A tyrosine on a helix, next to the exposed edge of a β-strand, was the landmark of this site on 2-amino-4-hydroxy-6-hydroxymethyldihydropteridine pyrophosphokinase. The binder was a nanobody, numbered here sequentially along its chain. All structures and binding outcomes came from computational prediction, and none was measured.

Target sequence: MSAIPTTPEQAEPTATQPAEYQEQHASYHECLISLGSNIEPDRHFAEALTIIGYECNLLARSRPIRTAPVGYQHQPDFLNAALLVSTTLERDAFVAYLKEVENRLGRVRGAIKSGPRTMDLDVVAWDGELVDKGYYQYDYVRAPVDEVLASSGRTLEAKKAHGFRL

Starting nanobody: DVQLVESGGGLVQAGGSLRLSCAASGFTFRNYSMYWGRQAPGKGREWVSFIDGDGSFTAYASSVKGRFTISRDNAKNTLYLQMNNLKPEDTALYYCAKKDPGAPGFELASWGQGTQVTVSS

Backbone model:
């Protein structure tokens, strides 16, 4: 239960100029993230949410849903969910961060692309624009993302992510 | 300006309960994760709990899990920490903090001045 890197001891707040940048800020982005796991999924979801909630500005999440595997069938069912995060990182840097979180959770990248996972973390939308066509292709992406959109009051733009067509 | 004002601390006997409040202003409260942290005399600052922007997810340090509950009321711009079954080792200055959406792993939080909790045996 306690494996979470949890103390902010390395960084002490220094409020030399409080907070002029706290509110209406053109420099931050909102990201919708899809989560999936079928290796100890309750544990890995809790760990992922704690890491991301501690290290990022976590705004909302869906309830997890159970789904059957797609592609490779000789594996356990998945849990899937979605998160809404805000960040000052640009998208490529945030994607790299998410891959690092996957690695911290013991993701092994094998030859079977659809095989079992401790945790998948995929960017689905960036500043309200879809960037992953899985939203349209798979209910296990769409349903959790739609739950977060409803609960957070956010909407997606109707336009395709670059390189995707409806 | 960001303002975080903690209250509800005090002296309580072991086994007792307290509820801390943190009044927030100067920012759109629901757009930020919030933390509670604490610092005991002669010890380093430690994370206690956090809650996401809409309250859908909470997490706790292992030392307080099952005894403390974080919550928020976004309509009142207020963060809470319900502390039950208090122990002498919970004695500390308790801070609330606002998460800034900075780079992961390197973020500075904005902290309040704190409220003292003292648990006598």
């Amino acid at each position: 239960m306690s494996a979470i890197p949890t103390t902010p001891e390395q960084a002490e707040p220094t409020a030399t100029q409080p907070a002029e940048y706290q509110e209406q800020h053109a420099s931050y982005h909102e990201c919708l993230i899809s989560l999936g796991s079928n290796i100890e999924p309750d544990r890995h979801f809790a760990e992922a949410l704690t890491i991301i909630g501690y290290e990022c500005n976590l705004l909302a999440r869906s309830r997890p849903i159970r789904t059957a595997p797609v592609g490779y069938q000789h594996q356990p069912d998945f849990l899937n969910a979605a998160l809404l995060v805000s960040t000052t990182l640009e998208r490529d840097a945030f994607v790299a961060y998410l891959k690092e979180v996957e690695n911290r959770l013991g993701r092994v990248r094998g030859a079977i692309k659809s095989g079992p996972r401790t945790m998948d973390l995929d960017v689905v939308a960036w500043d309200g624009e879809l960037v992953d066509k899985g939203y349209y292709q798979y209910d296990y992406v769409r349903a959790p993302v739609d739950e977060v959109l409803a609960s957070s009051g956010r909407t997606l733009e109707a336009k395709k992510a670059h390189g995707f067509r409806l | 300006d960001v303002q975080l004002v903690e209250s509800g601390g005090g002296l309580v006997q072991a086994g007792g309960s307290l509820r801390l409040s943190c009044a927030a202003s100067g920012f759109t409260f629901r757009n930020y994760s919030m933390y509670w942290g604490r610092q005991a005399p002669g010890k380093g600052r430690e994370w206690v709990s956090f809650i996401d922007g809409d309250g859908s997810f909470t997490a706790y340090a292992s030392s307080v899990k099952g005894r403390f509950t974080i919550s928020r009321d976004n309509a009142k711009n207020t963060l809470y920490l319900q502390m039950n079954n208090l122990k002498p080792e919970d004695t500390a200055l308790y801070y609330c903090a606002k998460k800034d959406p900075g780079a992961p792993g390197f973020e500075l939080a904005s902290w309040g001045q704190g409220t003292q909790v003292t648990v006598s045996s």

At the outset, the nanobody's Tyr35, Trp47 and Phe50 surrounded that tyrosine, target Tyr54. CDR1 and CDR2 hydrogen-bonded along the target strand from Asn57 to Arg61, while CDR3 reached the loop carrying target Thr88 and Leu89. Each round mutated the incumbent, the best nanobody so far.

Round 1 put threonine in place of Tyr32 in CDR1, and the design ranked far worse. The tyrosine had only grazed target Glu23, Asn57 and Leu59, yet the variant could not be placed reliably. Such light contacts did not explain the loss; the ring may have supported its own loop.

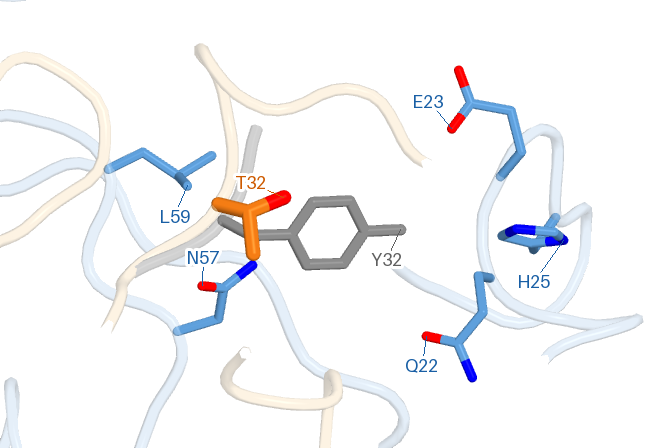
Threonine (orange) in place of Tyr32 (gray), overlaid on the earlier pose, with target residues including Glu23, Asn57 and Leu59 in blue. Each close-up shows one of several predicted models, with close polar atoms joined by dashes; the discussion ignores those that don't recur across predictions.

With lysine in place of Pro104 in CDR3, the modelled interface improved in round 2. Proline had rested against target Leu89 and Tyr97, whereas lysine merely brushed Glu55 and Tyr97, and the shifted nanobody lost its hydrogen bonds to target Thr88. A positive charge near the glutamate, or a more flexible loop, may have compensated. Lys104 was carried forward.

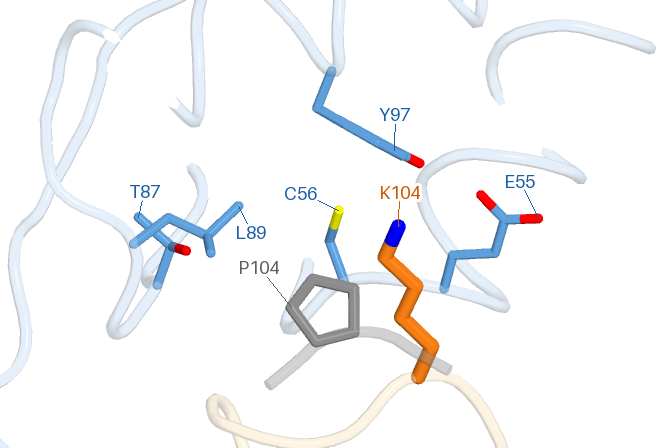
Lysine in place of Pro104, with target Glu55, Leu89 and Tyr97.

Leucine in place of Asp52 in CDR2 left the ranking essentially unchanged in round 3. The side chain stayed against target Leu58 and exchanged Leu59 for Arg61. New contacts with the target helix apparently offset lost hydrogen bonds to target Asn57, and the incumbent stood.

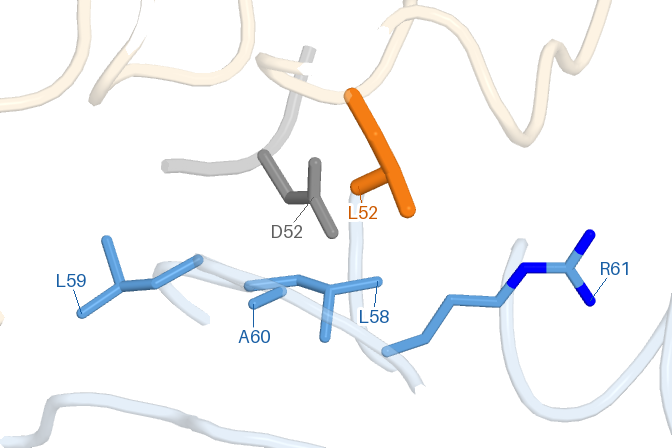
Leucine in place of Asp52, beside target Leu58 through Arg61.

Round 4 combined three CDR3 mutations: glutamine in place of Gly102, valine in place of Glu107 and leucine in place of Ser110. Computed binding went down sharply. The original residues had only skimmed target Thr88, Gln10 and Gln22, respectively, and the variant had no dependable pose, so the cause remained unclear.

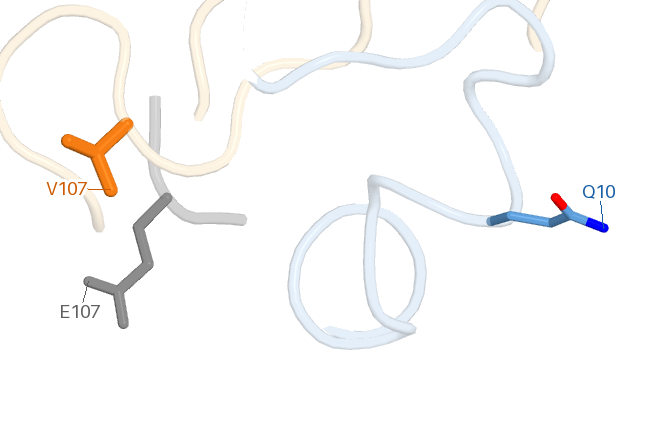
Valine in place of Glu107, with target Gln10.

Glutamine in place of Phe57 in CDR2 made a much poorer predicted binder in round 5. The ring had bridged Leu49 and Thr50 of the target helix and Leu58 and Arg61 of the strand. No convincing complex emerged without it, probably because a flexible, polar amide could not cover this largely nonpolar patch.

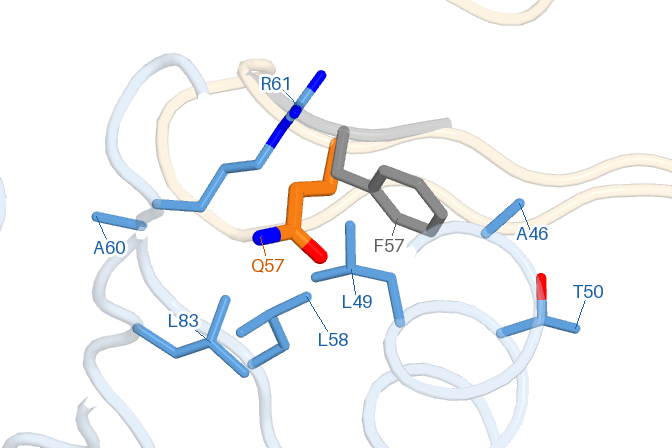
Glutamine in place of Phe57, overlaid on the earlier pose, with target Leu49, Thr50, Leu58 and Arg61.

Round 6 put threonine in place of Asp52, and computed binding went up. Threonine kept the contact with target Leu58, while binder Asp54 took over packing against target Leu59. Since leucine had also removed the charge without benefit, the advantage may have lain in a small, β-branched side chain suited to an extended backbone. Thr52 joined the incumbent.

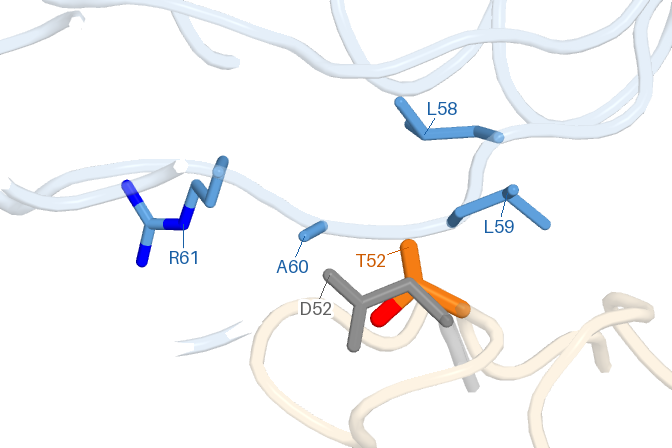
Threonine in place of Asp52, beside target Leu58 through Arg61.

In round 7, alanine in place of Ser33 in CDR1, with glycine in place of both Ala103 and Glu107 in CDR3, ranked worse. Position 33 kept its backbone hydrogen bond to target Asn57 but lost the one from its hydroxyl. Neither glycine held a lasting contact, and the pair may have loosened CDR3, although the effects could not be separated.

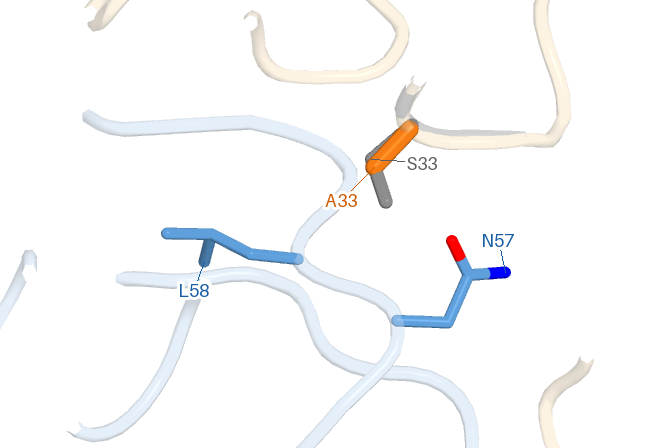
Alanine in place of Ser33, with the old binder overlaid on the new pose near target Asn57 and Leu58.

Round 8 introduced isoleucine in place of Phe106 in CDR3, and the modelled interface deteriorated. Phenylalanine had lain against target Tyr54, which the shorter isoleucine scarcely reached in this pose. Thinner packing around the tyrosine was a plausible cause.

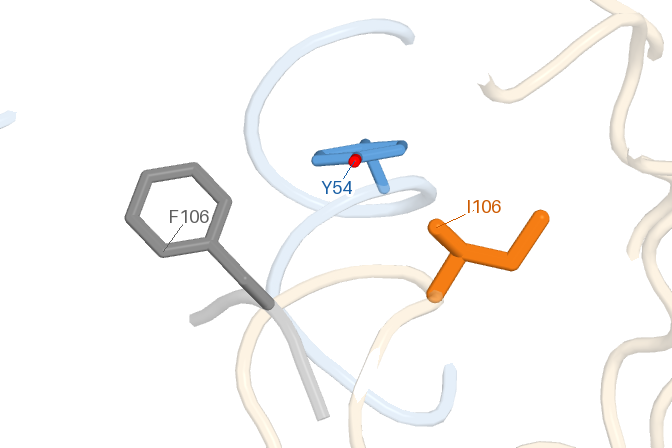
Isoleucine in place of Phe106, with the old binder overlaid on the new pose near target Tyr54.

Leucine in place of Pro101, also in CDR3, ranked far worse in round 9. It preserved contact with target Tyr28 and Asn57 but lost Thr87. The size of the penalty suggested that proline's ring had also held the loop in a useful shape.

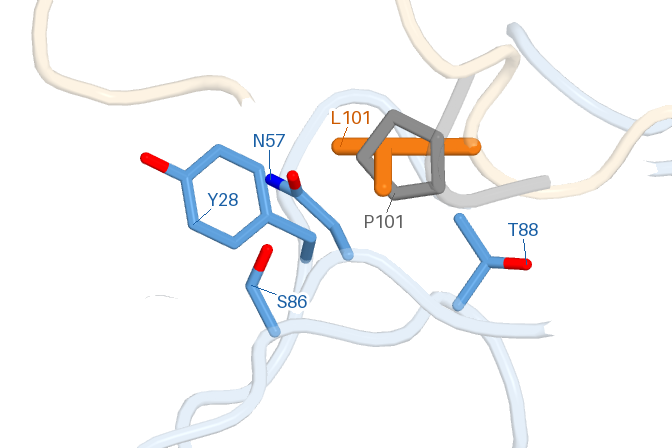
Leucine in place of Pro101, with the old binder overlaid on the new pose near target Tyr28, Asn57 and Thr88.

Round 10 brought arginine in place of both Asn31 in CDR1 and Lys99 in CDR3, plus proline in place of Phe106. Computed binding fell steeply. Arg31 gained a salt bridge to target Glu30 but set a positive charge beside target Arg154, formerly a hydrogen-bond partner. Arg99 lacked the lysine's bond to the backbone of target Tyr54, and Pro106 no longer touched that residue. Any of these changes could have contributed.

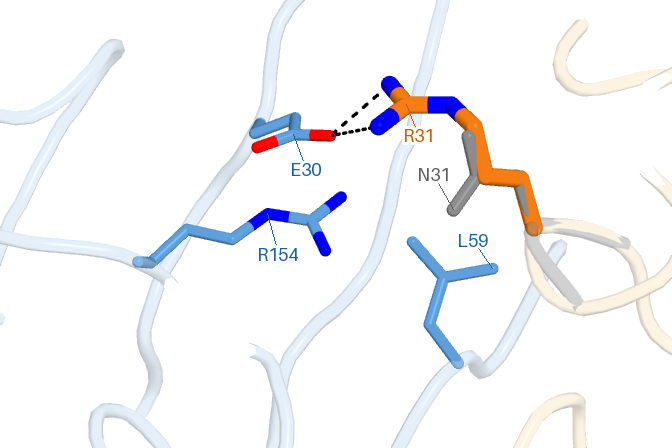
Arginine in place of Asn31, with the old binder overlaid on the new pose near target Glu30, Leu59 and Arg154.

Round 11 brought alanine in place of Ser33, asparagine in place of Ala59 in CDR2 and isoleucine in place of Phe106. The result was a better predicted binder, and all three were kept. Asn59 hydrogen-bonded to target Thr50, which alanine had hardly reached. In the shifted pose, Ile106 packed against target Tyr54, binder Thr52 extended onto target Leu59 and Ala60, and binder Asp54 bonded to target Ser151, although the serine's side-chain bond to target Asn57 was lost. Ala33 and Ile106 had each appeared in poorer designs, so their value seemed to depend on the accompanying mutations.

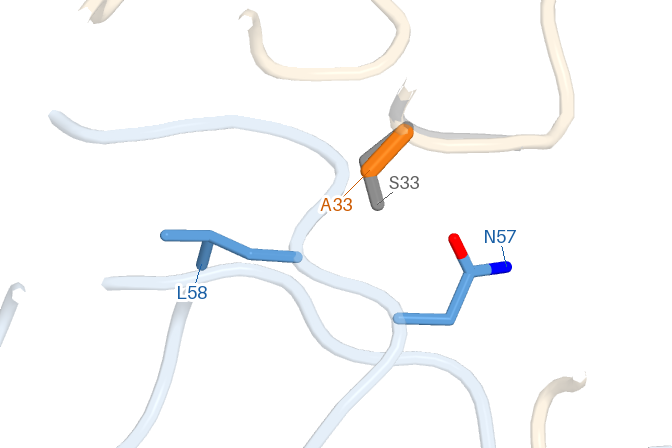
Alanine in place of Ser33 beside target Asn57 and Leu58, with the old binder overlaid on the new pose.

With isoleucine in place of the nanobody's Gly53 in CDR2, the modelled interface deteriorated badly in round 12. Glycine had paired its backbone with those of target Leu58 and Leu59. Isoleucine kept only the Leu59 bond, and binder Asn31 and Asp54 also lost hydrogen bonds to the strand. Its bulk probably prevented the close approach that backbone pairing requires.

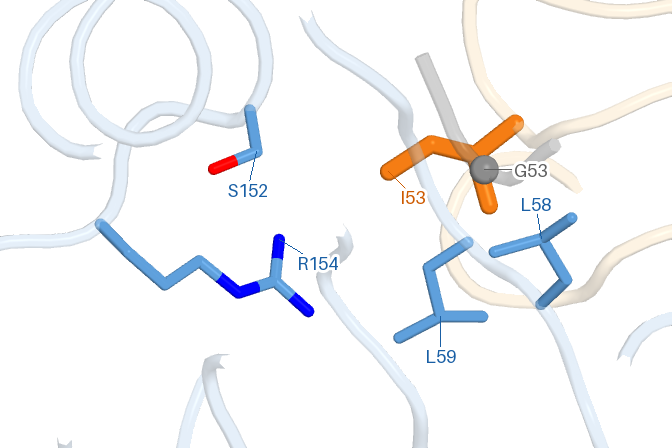
Isoleucine in place of binder Gly53, with target Leu58, Leu59, Ser152 and Arg154.

Tyrosine in place of Phe27 in CDR1 ranked about level with the incumbent in round 13 and was not retained. A glancing contact with target Glu23 disappeared, as might be tolerated at a peripheral position, and contacts gained elsewhere with target Tyr28 and Thr88 brought no net advantage.

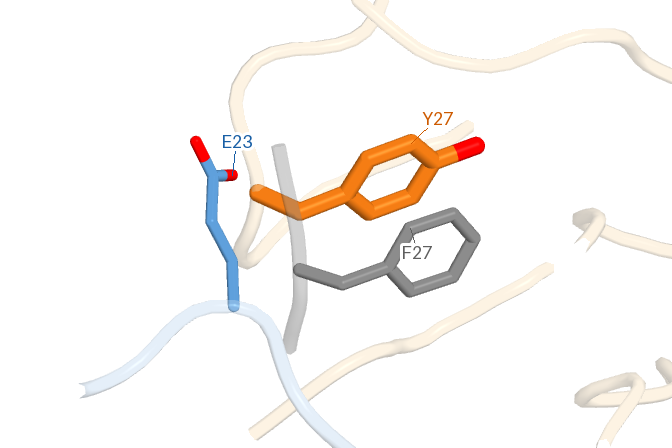
Tyrosine in place of Phe27, with target Glu23.

Round 14 put arginine in place of Ser56 in CDR2, giving a far poorer predicted binder. Serine had hydrogen-bonded to the backbone of target Arg61, whereas the variant found no reliable pose. A long cation may have been both crowded and repelled there.

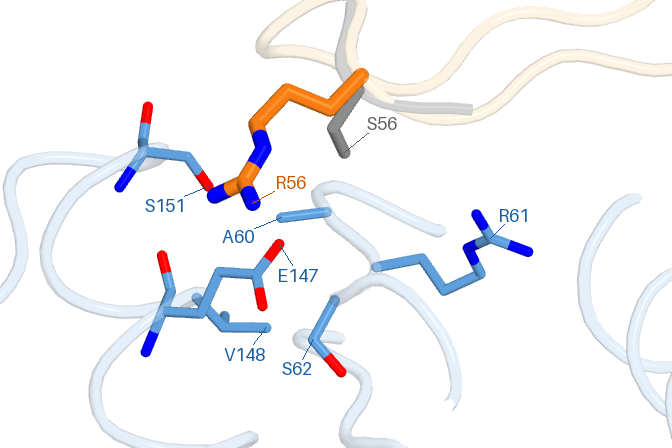
Arginine in place of Ser56, overlaid on the earlier pose, with target Arg61, Glu147 and Ser151.

Round 15 restored serine in place of Ala33, aspartate in place of Thr52 and phenylalanine in place of Ile106. Computed binding went down markedly. Ser33 regained its side-chain bond to target Asn57 and Phe106 made a backbone bond to target Tyr54, but position 52 lost target Ala60, and binder Tyr35 lost its bond to target Gly53. These mixed changes did not readily explain so large a fall. Asn59 was still present, so it evidently could not sustain the incumbent's standing alone.

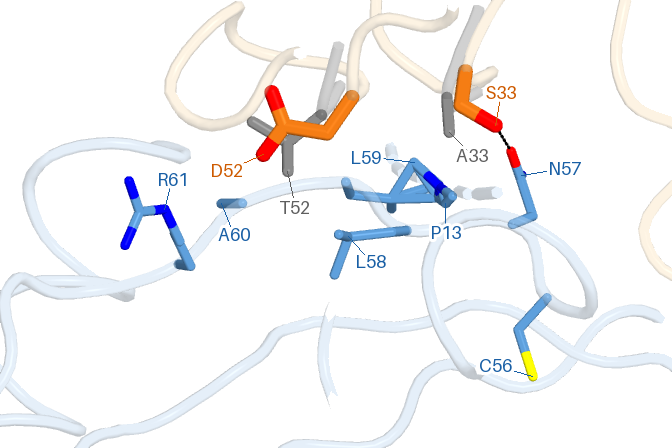
Aspartate in place of Thr52 and serine in place of Ala33, along target Cys56 through Arg61.

In round 16, serine in place of Tyr35 in CDR1, leucine in place of Asp54 in CDR2 and tyrosine in place of Gly105 in CDR3 together ranked worse. The nanobody adopted a different pose. Position 35 left target Gly53 and Tyr54, position 54 abandoned the strand and Ser151 for target Glu100, and Tyr105 lay against target Tyr28. Losing holds on both helix and strand may have allowed the move.

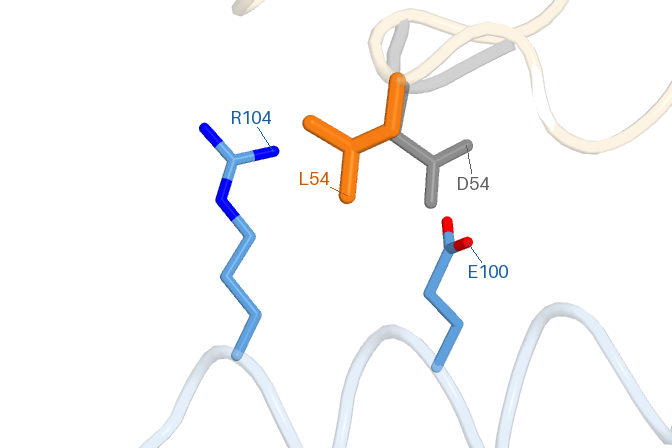
Leucine in place of Asp54, with the old binder overlaid on the new pose near target Glu100 and Arg104.

The best design overall was the incumbent from round 11, carrying Ala33, Thr52, Asn59, Lys104 and Ile106. It ranked far better than the starting nanobody, and its interface was predicted with confidence.

Final nanobody: DVQLVESGGGLVQAGGSLRLSCAASGFTFRNYAMYWGRQAPGKGREWVSFITGDGSFTNYASSVKGRFTISRDNAKNTLYLQMNNLKPEDTALYYCAKKDPGAKGIELASWGQGTQVTVSS

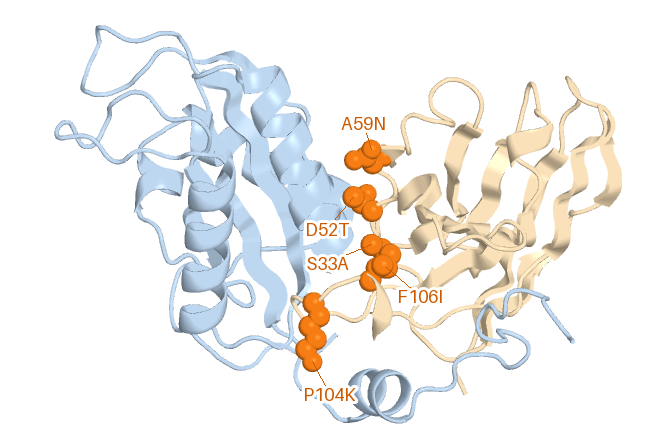
The final complex, with the target pale blue, the binder pale orange and side chains that differ from the start as orange spheres.

The predictions favored a binder that paired closely with the target strand while covering the adjacent helix. Along the strand, this meant compact binder residues: glycine at 53, threonine at 52 and serine at 56, with Asn31, Ala33 and Asp54 supplying further backbone bonds. On the helix, it meant an aromatic ring at binder position 57 and a nonpolar cradle of Tyr35, Trp47, Phe50 and Ile106 around target Tyr54. Binder Asn59 added a polar partner for target Thr50, and was favored as a set with Ala33 and Ile106. Elsewhere in the nanobody, the predictions preferred tyrosine at 32, proline at 101 and lysine at 104. They disfavored bulk at 53, a polar amide at 57 and, less certainly, positive charges beside target Arg61 and Arg154.